Student: The target is translation initiation factor IF-1.

Target sequence: MAKEDVIEFSGTVTELLPNAMFRVKLDNDHEILAHTSGKMRKNRIRVLAGDRVNVEMTPYDLTKGRITFRYK

Starting minibinder sequence: HRPVYVHIAFYEAYRPYADERIDDFVEEVRRALSRGEDIEPVFRKYRAKPFTIVRARLSNGDRIVILFVRMRNRRGRLVNFAASFILKN

Tutor: Nothing here is measured in a lab: the structures are computed, and each outcome is a model's judgment of the interface.

Student: What does the binder mutation Y11P do in the first trial?

Tutor: It is predicted to improve binding. Y11, in a binder loop, hydrogen-bonds to the target's R23 and E31 and lies against both. Proline gives up those bonds and rests on target H30 and E31. Its ring restricts the backbone, which may steady the loop in a shape that suits this surface. This variant becomes the working design.

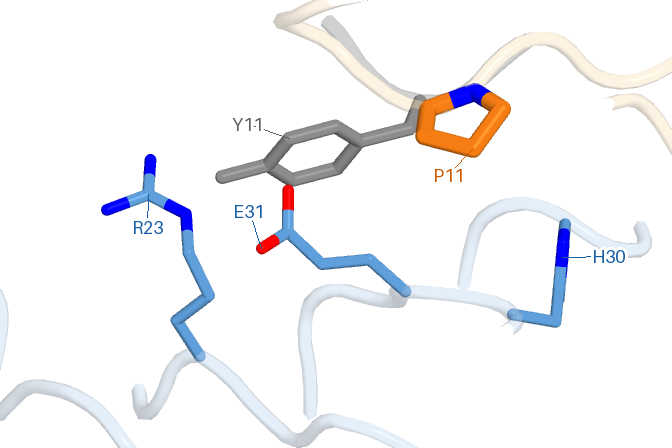
Y11P beside target R23, H30 and E31, with the old side chain in gray, the new one in orange and target residues in blue. In every panel, a dashed line is a polar contact in that particular model; only those that persist from model to model count as bonds in the text.

Student: How does F68D fare?

Tutor: It brings a large predicted loss. F68, on the binder's third strand, sits against target F9, N28 and H30. With aspartate, the model cannot place the binder reliably, so there are no new contacts to interpret. A short, charged group probably covers this patch poorly and is costly to shield from water. F68 stays.

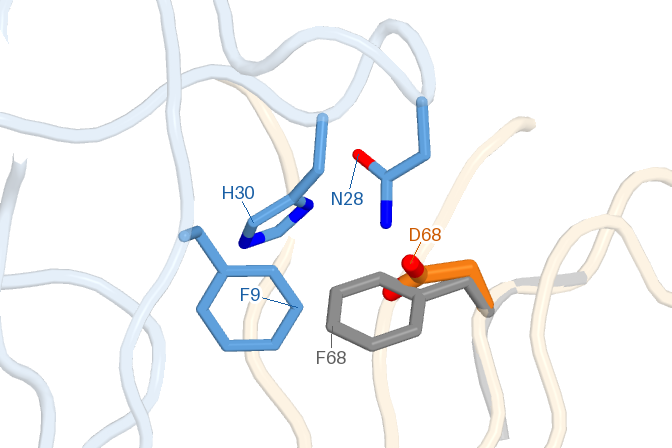
F68D, with the variant superimposed on the earlier design's pose, near target F9, N28 and H30.

Student: And A9I, on the first strand?

Tutor: That variant is far less likely to bind, by the model. The binder's A9 nestles against target L62 and T63, whereas isoleucine leaves the arrangement of the complex uncertain. Both side chains are nonpolar, so the likely problem is size: a branched group may not fit where a methyl does. The working design keeps alanine.

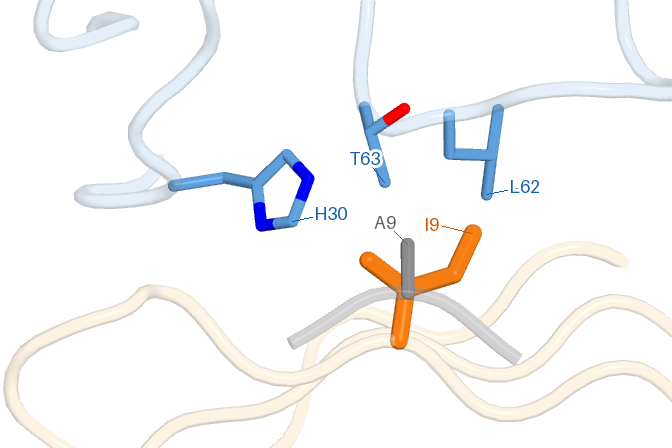
A9I with target H30, L62 and T63.

Student: What happens with F51L?

Tutor: Predicted affinity is higher, and L51 is carried forward with P11. At this position on the binder's second strand, phenylalanine and leucine both only graze target N28, so the contacts do not explain the gain.

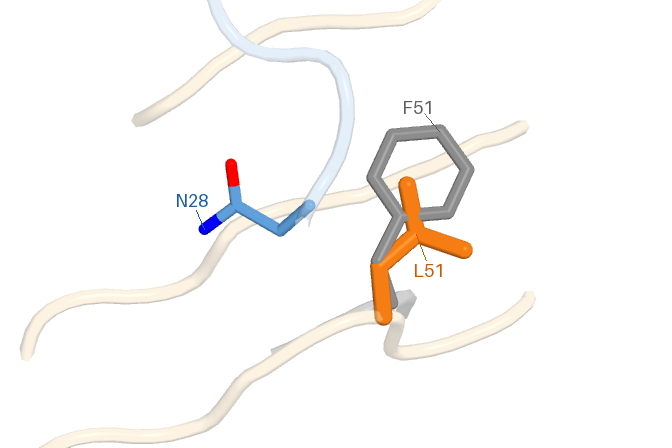
F51L next to target N28.

Student: What about T52N, one position along?

Tutor: Predicted binding is essentially unchanged. In the working design, T52 leans on target N28 and hydrogen-bonds to it. Asparagine keeps the packing but loses the bond, which suggests that this bond contributes little. Threonine remains in place.

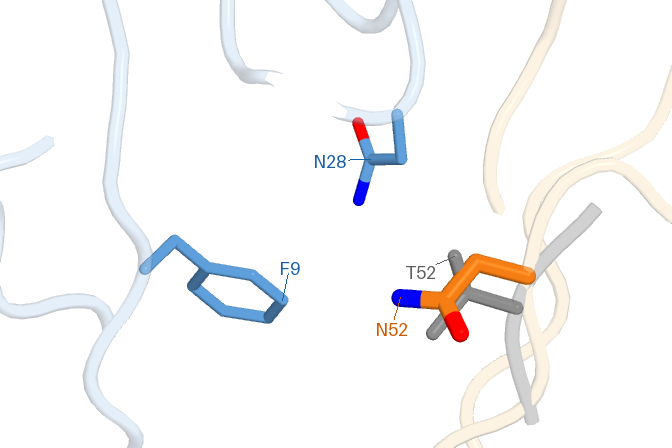
T52N alongside target F9 and N28.

Student: How does the trial of I64V turn out?

Tutor: The modelled interface improves, so V64 joins the working design. I64, on the binder's third strand, presses against target I7 and P59. Valine, one carbon smaller, only brushes them in this prediction. It retains the nonpolar, beta-branched character that suits a strand, and may let neighbouring residues settle more comfortably, though the lighter contacts alone do not establish why it helps.

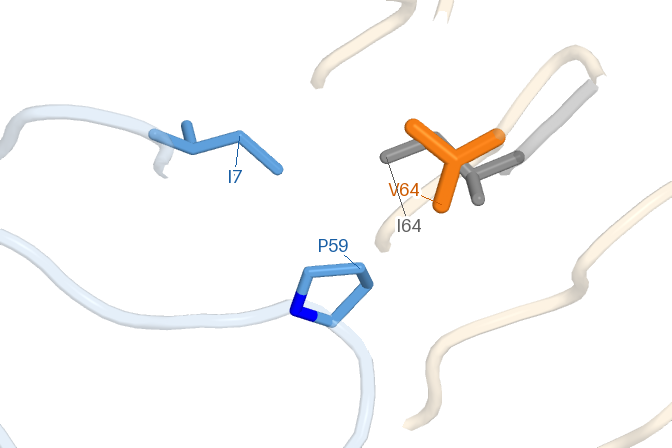
I64V with target I7 and P59.

Student: What is the effect of H7Y?

Tutor: The model finds binding about as likely as before. H7, on the binder's first strand, lies against target Y60 and hydrogen-bonds to its backbone. Tyrosine still meets Y60 but lacks that bond, while binder I86 picks up a contact with target P59. These changes may offset each other. H7 is retained.

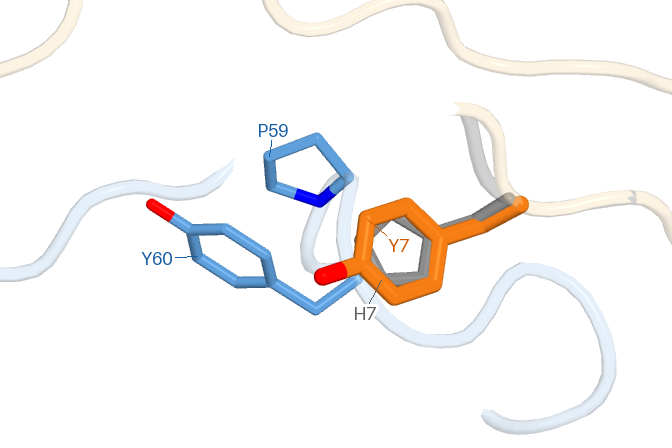
H7Y near target P59 and Y60.

Student: What does the model make of F68L?

Tutor: It is predicted to impair binding severely, and it is set aside. Leucine still reaches target N28 and H30, but loses phenylalanine's contact with target F9. Being hydrophobic is apparently not enough here, and the broad, flat phenyl ring may fill the site in a way that a branched chain cannot.

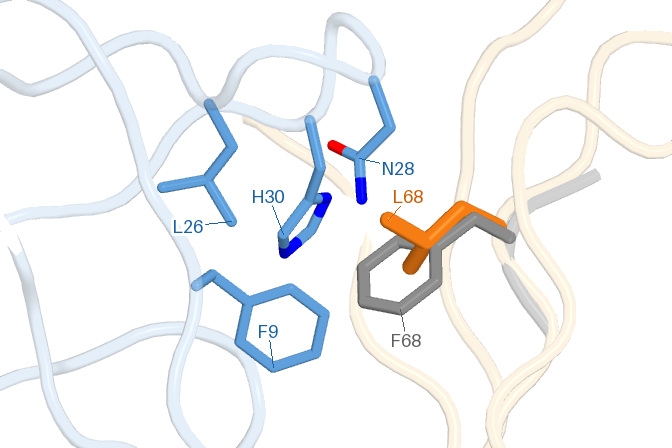
F68L among target F9, L26, N28 and H30.

Student: And the mutation T52Q?

Tutor: This is a predicted gain. Like threonine, glutamine both touches target N28 and hydrogen-bonds to it, so the kinds of contact do not account for the difference. Its longer, more flexible side chain might meet N28 at a better angle. That would fit the lack of benefit from asparagine, which carries the same amide on a shorter stem. The working design now holds P11, L51, Q52 and V64.

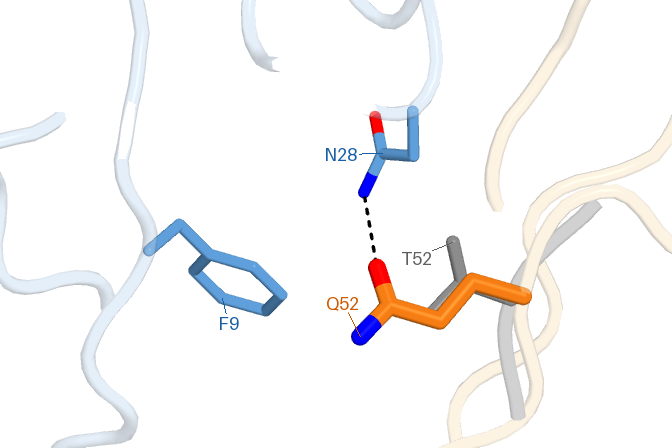
T52Q beside target F9 and N28.

Student: What comes of E12M, in the binder's first helix?

Tutor: Predicted affinity holds about level. E12 forms a salt bridge with target R23, whereas uncharged methionine makes only glancing contact with it. The charge pair seems to add little overall, perhaps because water competes well for both partners. The mutation is not adopted.

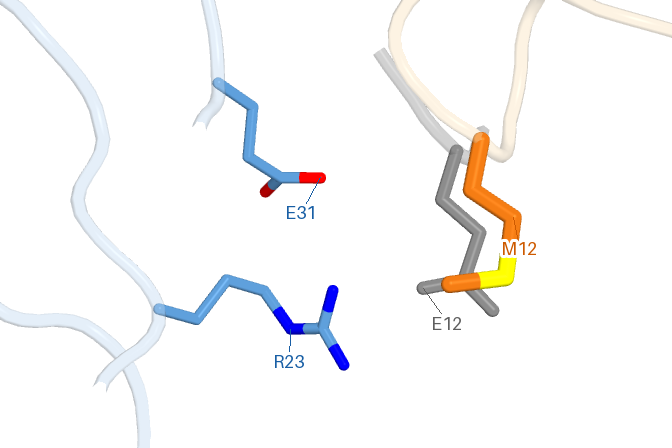
E12M with target R23 and E31.

Student: How does H7Y do on the updated working design?

Tutor: Again there is no appreciable predicted change, and histidine stays. Tyrosine keeps the packing against target Y60 without the bond to its backbone. Target P59 gains a contact with binder I86, but this time also loses one with binder L58. Either ring seems able to serve against Y60.

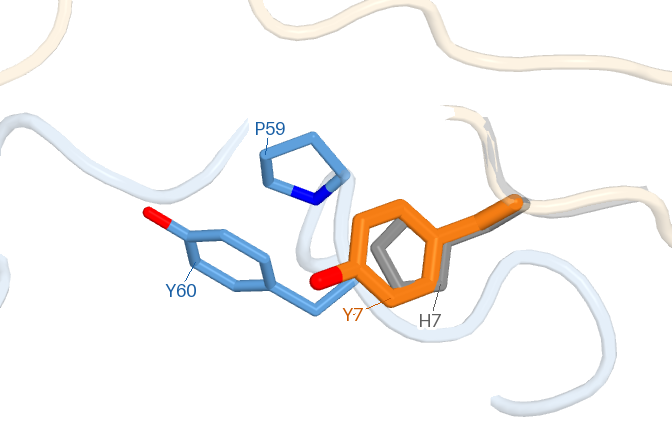
H7Y in the updated design, beside target P59 and Y60.

Student: What about F68H?

Tutor: The modelled interface deteriorates sharply. Histidine touches target F9, N28 and H30, as phenylalanine does, and even adds a hydrogen bond to N28. Elsewhere, binder V64, which rests on target P59 in the current working design, loses that contact. Simply reaching the same neighbours is evidently insufficient. Taken with aspartate and leucine, this suggests that the site wants a ring that is both large and nonpolar, and F68 is kept.

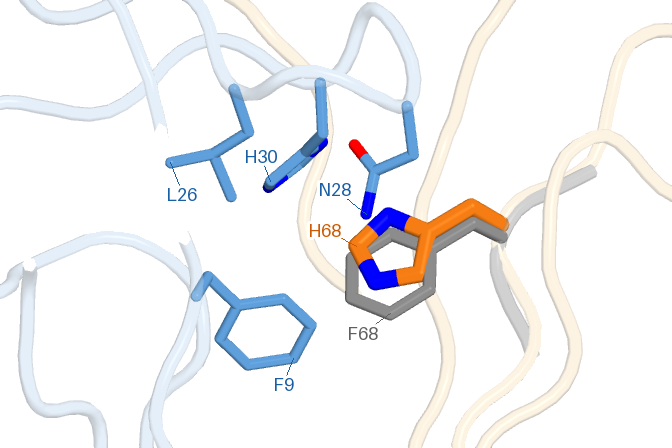
F68H with target F9, L26, N28 and H30.

Student: Moving to the fourth strand, what does A82N do?

Tutor: Predicted affinity is much lower, so alanine remains. Both residues contact target H30 and L62, but with asparagine, binder V64 comes away from target P59. A plausible reading is that the larger, polar amide crowds a close fit and sheds water without finding a hydrogen-bond partner on the target.

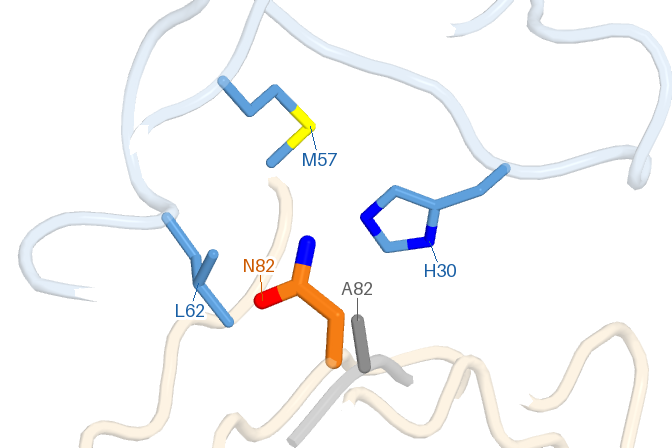
A82N near target H30, M57 and L62.

Student: How does Q52S compare with the working design?

Tutor: By the model, it is less likely to bind. Serine preserves the hydrogen bond to target N28 but loses glutamine's packing there. Binder A56 gains a contact with target I7, while binder H7 loses its bond to the backbone of target Y60. Since asparagine matches threonine with packing alone, packing on N28 seems to matter more than the bond, although the shifts elsewhere may contribute. Q52 stays.

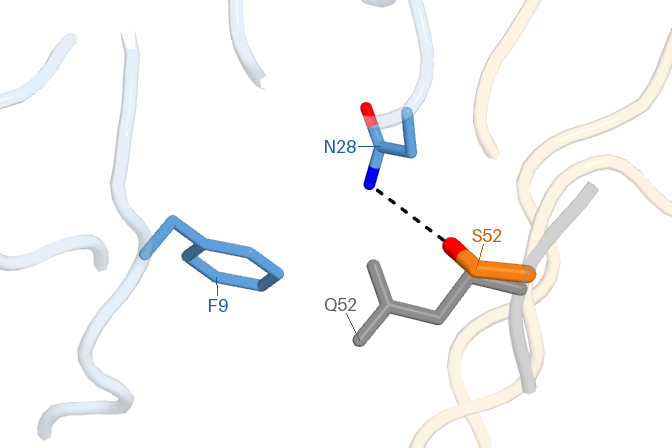
Q52S next to target F9 and N28.

Student: What is the outcome of E12D?

Tutor: It is neutral for predicted binding, and glutamate is retained. The shorter aspartate still makes the salt bridge with target R23. Binder V64 loses its contact with target P59 here too, so that change alone is unlikely to explain the large predicted losses with F68H and A82N.

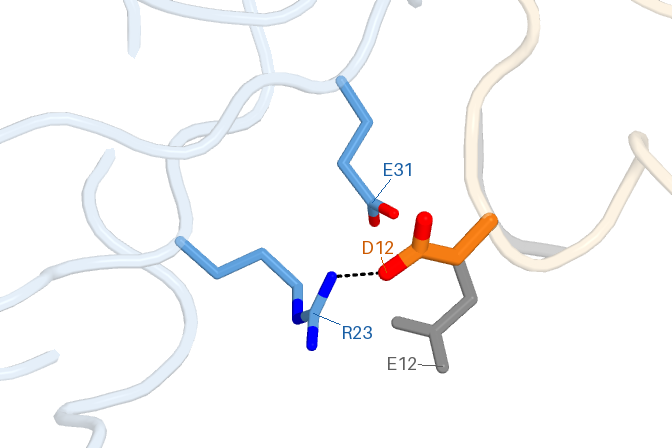
E12D alongside target R23 and E31.

Student: And S84E?

Tutor: It is predicted to impair binding greatly, and is not carried forward. S84, on the binder's fourth strand, hydrogen-bonds to the backbone of target P59 and fits against P59 and L62. Glutamate keeps only the packing on P59. Binder H7 also loses both its bond and its packing with target Y60, and binder V64 parts from P59, though binder V54 gains a contact with target I7. The long, charged side chain probably pushes this target loop away from the binder's strands.

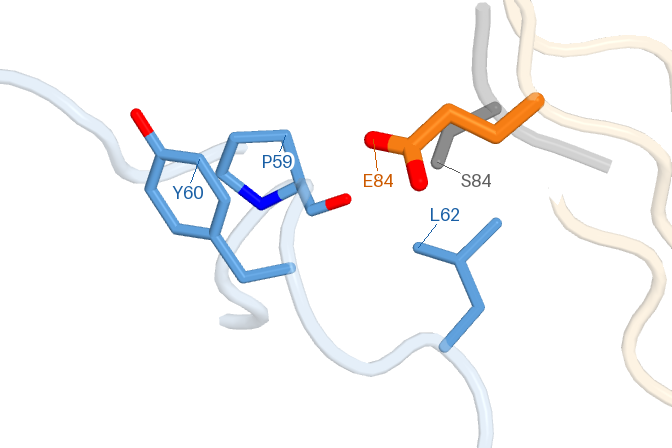
S84E with target P59, Y60 and L62.

Student: Which design ranks highest overall?

Tutor: The one combining Y11P, F51L, T52Q and I64V. By the model, it is far more likely to bind than the starting design, and its interface is predicted with confidence.

Its sequence is: HRPVYVHIAFPEAYRPYADERIDDFVEEVRRALSRGEDIEPVFRKYRAKPLQIVRARLSNGDRVVILFVRMRNRRGRLVNFAASFILKN

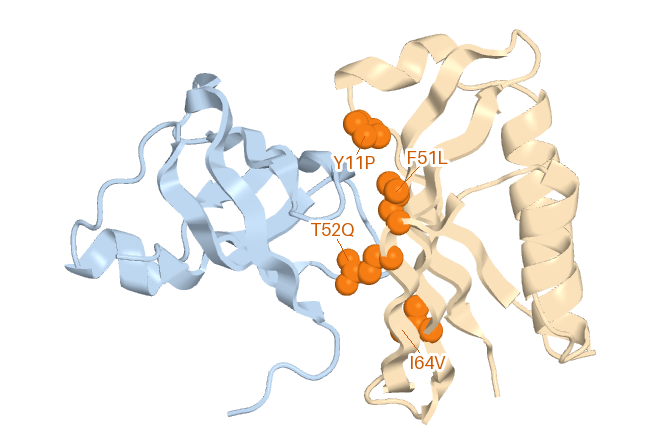
The whole final complex, with the target in pale blue, the binder in pale orange and the side chains that differ from the start as orange spheres.

Student: So what does this target want from a binder?

Tutor: The predictions favor a closely fitting face of strands, with phenylalanine at binder position 68 against target F9, N28 and H30. They favor small residues facing the target loop from P59 to T63: alanine at binder positions 9 and 82, and serine at 84 to bond with the target backbone. Valine is preferred to isoleucine at 64. Around these, they favor proline at 11, leucine at 51, and glutamine at 52, which both packs and bonds with target N28.

Binder V54, L58, I66 and I86 supply further nonpolar packing, and S59 hydrogen-bonds to target D5, but no trial tests their importance. There is some freedom at binder position 7, where histidine or tyrosine serves, and at 12, where the salt bridge appears optional. The changes to avoid, by the model, are aspartate, leucine or histidine at 68, serine at 52, and added bulk at 9, 82 or 84.